Client: The target is the putative septation protein SpoVG: MEVTDVRLRRVNTEGRMRAIASITLDGEFVVHDIRVIDGNNGLFVAMPSKRTPDGEFRDIAHPINSNHRGKIQDAVLAEYHRLGEVEVEFEEAGAS

The starting nanobody is: EVQLVESGGGLVQAGGSLRLSCVASGIGASLNYMAWYRQPPGNERDWVATIYRNAIYYADSVKGRFTVSRDNAKNTLYLQMNSLEPEDTATYYCWDHRNKIWGQGTLVTVSS

A model of the two together, with the target as the first chain:
Amino acid sequence: MEVTDVRLRRVNTEGRMRAIASITLDGEFVVHDIRVIDGNNGLFVAMPSKRTPDGEFRDIAHPINSNHRGKIQDAVLAEYHRLGEVEVEFEEAGAS
Amino acid sequence: EVQLVESGGGLVQAGGSLRLSCVASGIGASLNYMAWYRQPPGNERDWVATIYRNAIYYADSVKGRFTVSRDNAKNTLYLQMNSLEPEDTATYYCWDHRNKIWGQGTLVTVSS
């Protein structure tokens, strides 16, 4: 299973959420509503979830092992950082 | 263009240690967005660890046993692997996220 595309929108909300993303797996399957969260130990990637009738939250899509979780996290964070570099470059050019 | 060359792989007994090196060279080479991946025999390439500027992330399977570091003066990324297990047997690759370049890989074999 490979992440073949990442579509990401950076957000500037008051909370710890820094981006919302969608990933494409093997060029064939899309997962929406992936979030980049600024946690206490750095950025991490949260899978989409919904509230269950008993009041708990459950992921509606998730990797079933840590290796696939790692691939998804690495791909999403790479795109997040790439877009951050583009924003910095634009701001520096405008300032000088 | 950027080139990555891994080294330091070999045969080691379970419980042992190895340090892998990844030397980056060429115009545009940088150690700011680098990762280690590994490919066990007959399996997909799996994520091991990543460094994004000053933040370092590890796969759960290696956390506490593996450490990433870098030496910017030597343009070298390191992976210190301790308490090695037979399940750590794989070809280890460094990956440059910015330039989208893989190294050639270095084989690590952990015997029981």

Where do they meet?

Consultant: Mainly along the target's helical stretch from S66 to E85, with N41 to F44 alongside. Target D74 hydrogen-bonds with binder Y37, T50 and H97, while binder W47 rests against target G70 and D74. Numbering is sequential along each chain, not an antibody scheme. Every structure and effect on binding here comes from computation, not experiment.

Client: Is the Y33H/Y52R variant a stronger or weaker binder than the starting design?

Consultant: Weaker, by prediction. Both tyrosines, in CDR1 and CDR2 respectively, lie against target H81, and Y33 hydrogen-bonds to target E85. The variant has no reliable placement, so lost aromatic packing is only a plausible cause.

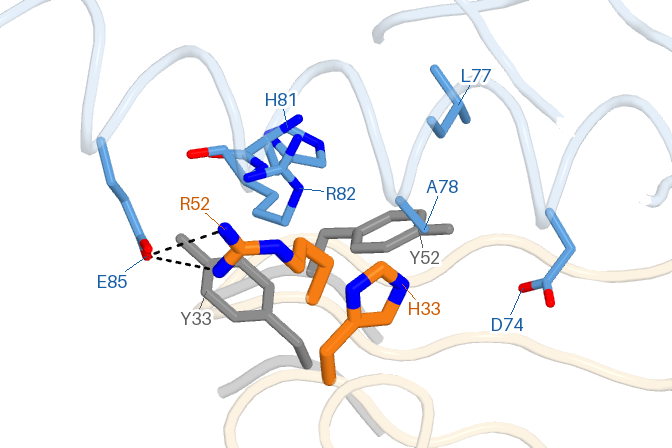
Y33H/Y52R near target H81 and E85, with old side chains gray, new ones orange and target residues blue. Here and below, any dashes link polar atoms that lie close in one sampled model; the text goes by what most predictions agree on, which may be fewer bonds.

Client: Does H97Y/R98Y help or hurt?

Consultant: It is predicted to hurt. In CDR3, H97 touches target D74 and A78, and R98 forms a salt bridge with target E85. Where the tyrosines would sit is uncertain, but neither supplies a positive charge.

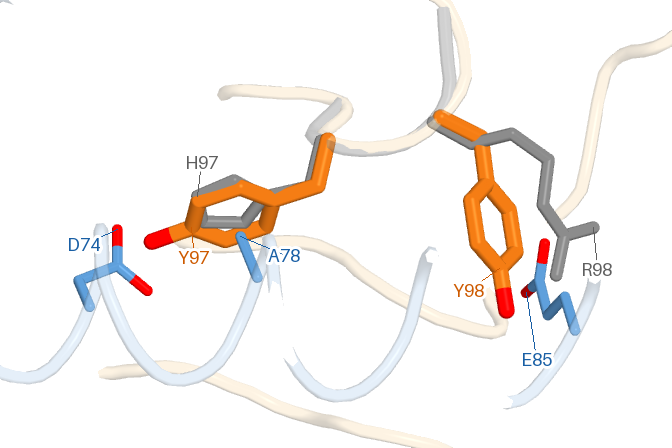
H97Y/R98Y laid onto the earlier pose, near target D74, A78 and E85.

Client: What is the expected affinity change for Y33F/Y52K?

Consultant: A decrease. Phenylalanine lacks the hydroxyl that bonds to target E85, and lysine removes a ring from beside target H81. No dependable pose emerges, and either swap could be responsible.

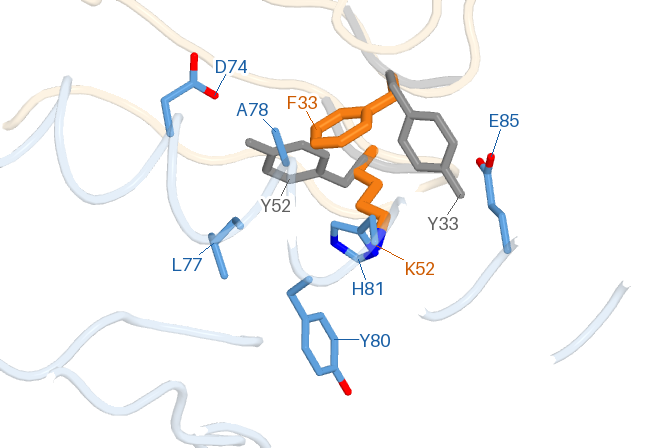
Y33F/Y52K overlaid on the earlier pose, near target H81 and E85.

Client: Does Y33F/R98K disrupt association with the target?

Consultant: Yes, modelled association is disrupted. Both original residues bond to target E85. Lysine keeps the charge but has less reach than arginine, which might matter, although the new contacts are unresolved.

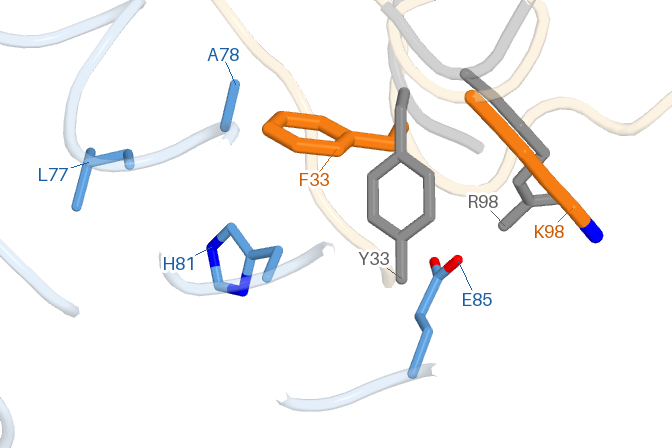
Y33F/R98K with target L77, A78, H81 and E85.

Client: Does T50Y/Y57M compromise binding relative to the current lead?

Consultant: Yes, it is expected to. In CDR2, T50 hydrogen-bonds to target D74 and Y57 leans on target L43. Tyrosine may be too bulky at binder position 50, but this paired change gives no trustworthy structure to check.

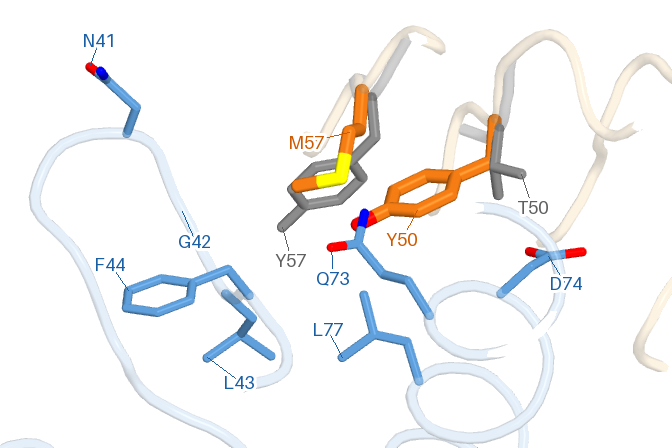
T50Y/Y57M laid onto the earlier pose, near target L43 and D74.

Client: Is R98T alone stronger or weaker?

Consultant: Weaker, as computed. The variant cannot be placed with confidence, but short, neutral threonine cannot replace the salt bridge to target E85. All the variants replacing R98 so far fit a preference for arginine.

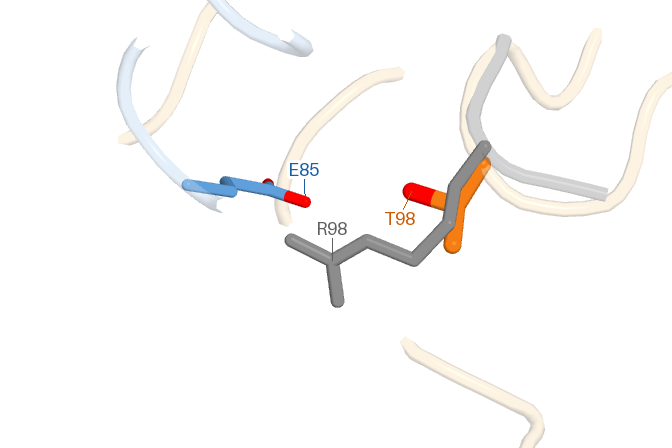
R98T overlaid on the earlier pose, with target E85.

Client: Does Y57F/N99R help or hurt?

Consultant: It hurts predicted binding. Binder Y57, beside target L43, loses its hydroxyl, while N99 in CDR3 has no stable contact to lose. With the new arrangement uncertain, the contacts don't explain this result.

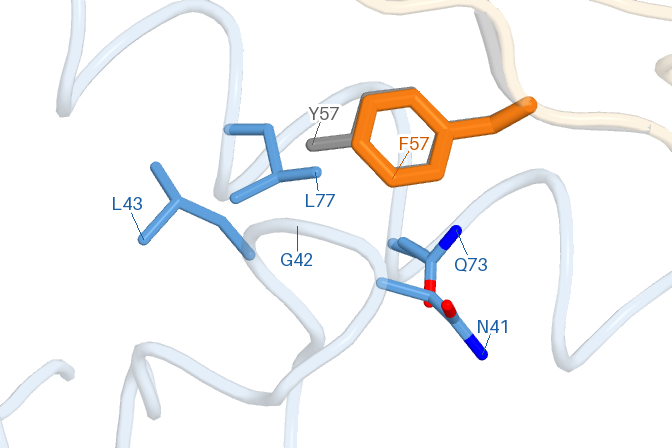
Y57F laid onto the earlier pose, near target L43 and Q73.

Client: What affinity change is expected for A35S?

Consultant: A decrease. A35 in CDR1 only grazes target D74, and the serine variant has no clear pose. An added hydroxyl may disturb the hydrogen bonding around that aspartate.

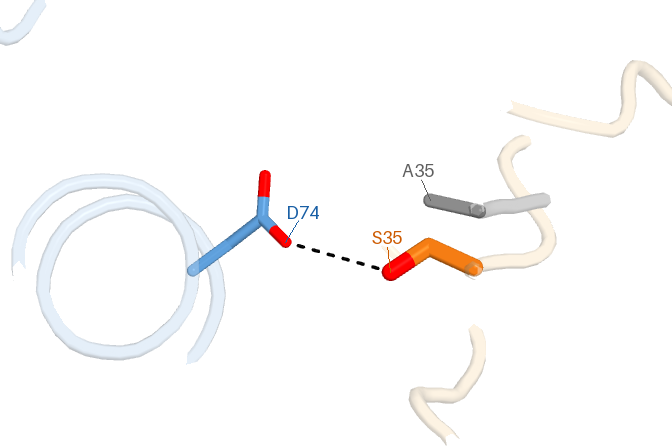
A35S beside target D74.

Client: Does Y33D/R53K disrupt association?

Consultant: Yes, in the prediction, so the starting design remains the current lead. Y33 bonds to target E85, which R53 in CDR2 just brushes. Aspartate could repel that glutamate, though no firm placement confirms it.

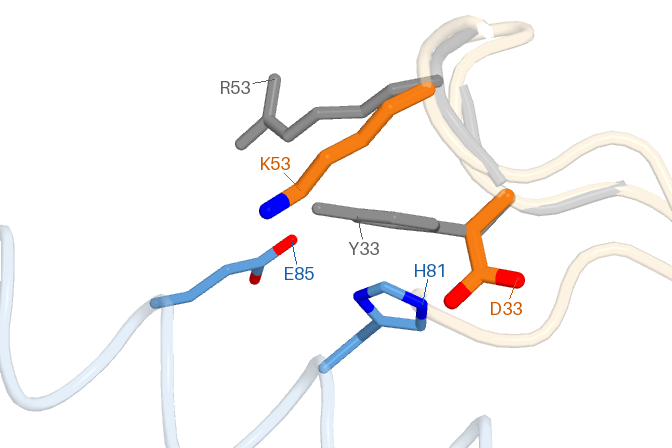
Y33D/R53K overlaid on the earlier pose, with target H81 and E85.

Client: Does H97G compromise binding?

Consultant: No, it's a predicted improvement and becomes the current lead. Histidine's hydrogen bond to target D74 and its packing disappear, leaving glycine faintly touching target A78. However, binder Y33 gains a hydrogen bond to the target's D74 backbone and packing against L77. Binder W47 trades packing on target D74 for S66, and binder E44 loses its salt bridge to target K71. Removing the side chain probably lets neighbouring residues settle better against the helix.

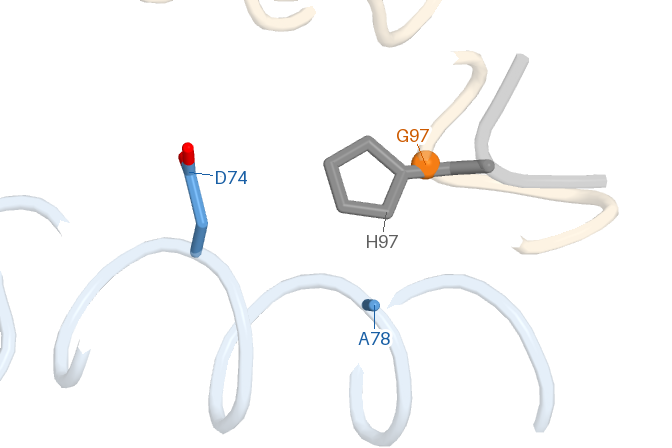
H97G with target D74 and A78.

Client: Is Y52N/A59V stronger or weaker than the current lead?

Consultant: Stronger, by prediction, and both CDR2 swaps carry forward. Y52 by now contacts target L43 and H81, whereas asparagine only skims L77 and H81. Alanine hardly reaches target S66, while the larger valine packs against S66 and N67. Binder K100 also gains packing on target A78, though near the like-charged R82, and binder Y33, W47 and Y57 each lose a contact. The new packing may outweigh the losses, but neither swap can be credited alone.

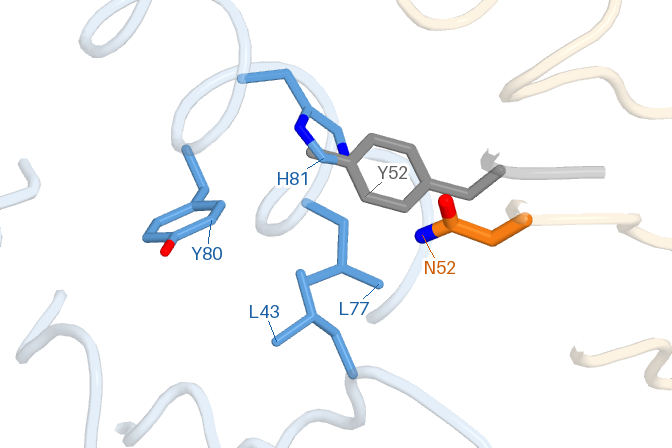
Y52N with target L43, L77, Y80 and H81.

Client: Does N32E/Y33L help or hurt?

Consultant: It helps modelled binding, and this becomes the current lead. In CDR1, N32 has no lasting contact, whereas glutamate lies against target H81. Leucine keeps tyrosine's packing on target L77, A78 and H81 without its hydrogen bond to the D74 backbone, suggesting that a nonpolar side chain suffices here. Binder A55 gains a backbone hydrogen bond with target N41 and binder Y57 regains packing on target Q73, while binder E44 and D46 lose hydrogen bonds. The two swaps' contributions can't be separated.

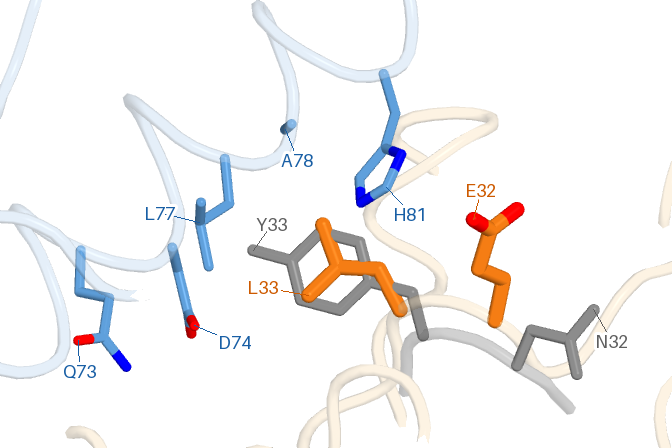
N32E/Y33L with target D74, L77, A78 and H81.

Client: What is the expected affinity change for R53N?

Consultant: A decrease. Arginine lightly touches target N41, and asparagine is equally marginal at target H81. Those contacts explain little, but binder Y37 loses its packing on target D74, so the effect may be indirect.

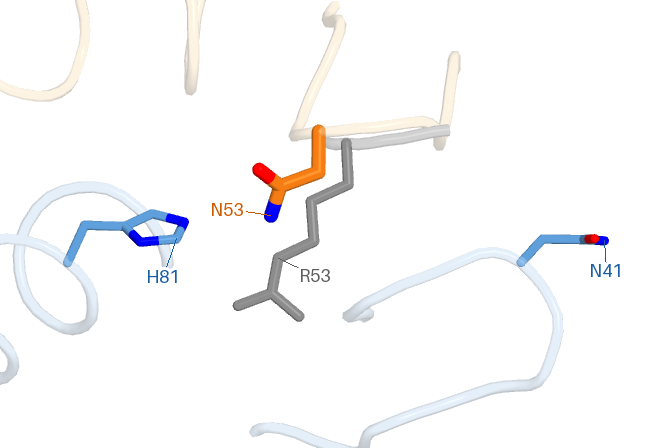
R53N with target N41 and H81.

Client: Does G97L disrupt association?

Consultant: Yes, predicted association is severely disrupted. Leucine packs against target D74 and A78, where glycine makes almost no contact, and binder E44 recovers its salt bridge. Yet binder L33, A55 and Y57 lose interactions with target A78, N41 and Q73, respectively. Like histidine, leucine seems to make its own contacts at the expense of the wider fit.

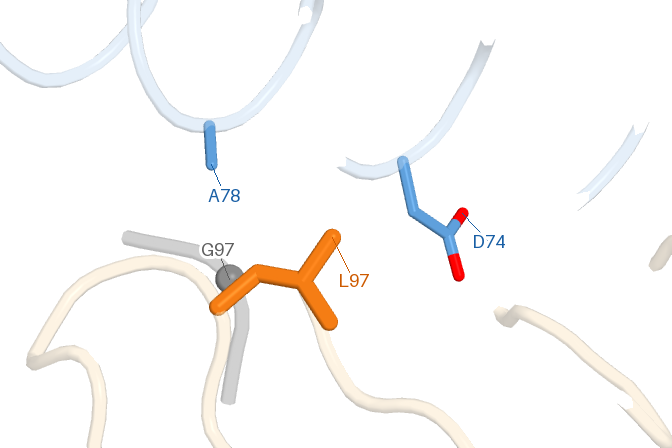
G97L beside target D74 and A78.

Client: Does N54Y compromise binding relative to the current lead?

Consultant: Yes, the computed loss is large. N54 in CDR2 shares a backbone-to-backbone hydrogen bond with target N41, and the variant finds no convincing pose. Asparagine tolerates turn shapes that suit tyrosine poorly, so the swap may distort the loop.

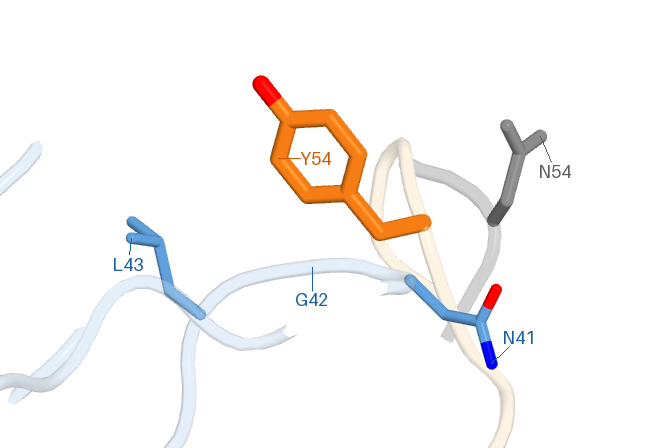
N54Y laid onto the earlier pose, near target N41, G42 and L43.

Client: Is A35M a stronger or weaker binder?

Consultant: Much weaker, by prediction. Alanine sits just within reach of target D74, and methionine's placement is unresolved. Since serine also fares worse, this position may have room only for something small and nonpolar.

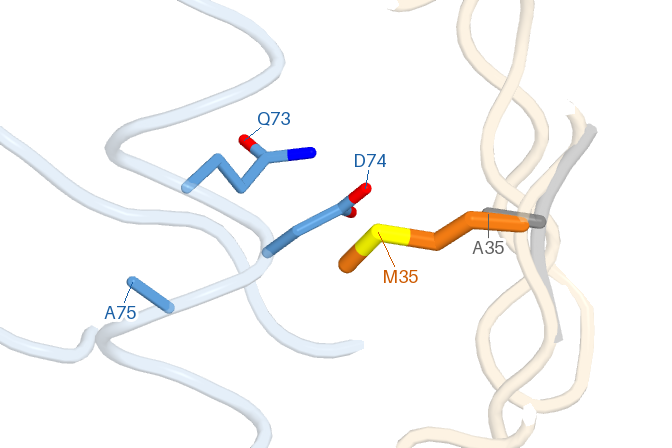
A35M with target Q73, D74 and A75.

Client: Which design comes out best overall?

Consultant: The one carrying N32E/Y33L/Y52N/A59V/H97G: EVQLVESGGGLVQAGGSLRLSCVASGIGASLELMAWYRQPPGNERDWVATINRNAIYYVDSVKGRFTVSRDNAKNTLYLQMNSLEPEDTATYYCWDGRNKIWGQGTLVTVSS

Its predicted binding is far better than the starting design's, with moderate confidence in the interface. In this complex, binder N52 hydrogen-bonds to target H81 and the L43 backbone, and binder K100 forms a salt bridge with target E79.

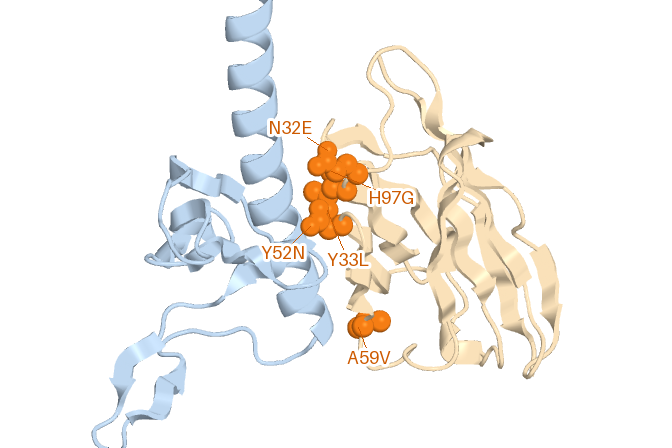
The whole final complex, with the target pale blue, the binder pale orange and side chains that differ from the start as orange spheres.

Client: So what does this target want from a binder?

Consultant: The predictions favor hydrogen-bonding side chains around target D74, supplied by binder Y37, W47 and T50. They favor nonpolar packing along the helix, from binder L33 and W95 near target A78 and binder V59 at target S66 and N67. Positive binder residues R98 and K100 pair with target E85 and E79, while the backbone of binder N54 and A55 holds target N41.

They also favor leaving room, with glycine at binder position 97 and alanine at 35. They argue against bulk at either spot, tyrosine at 54, and giving up the arginines at 53 and 98.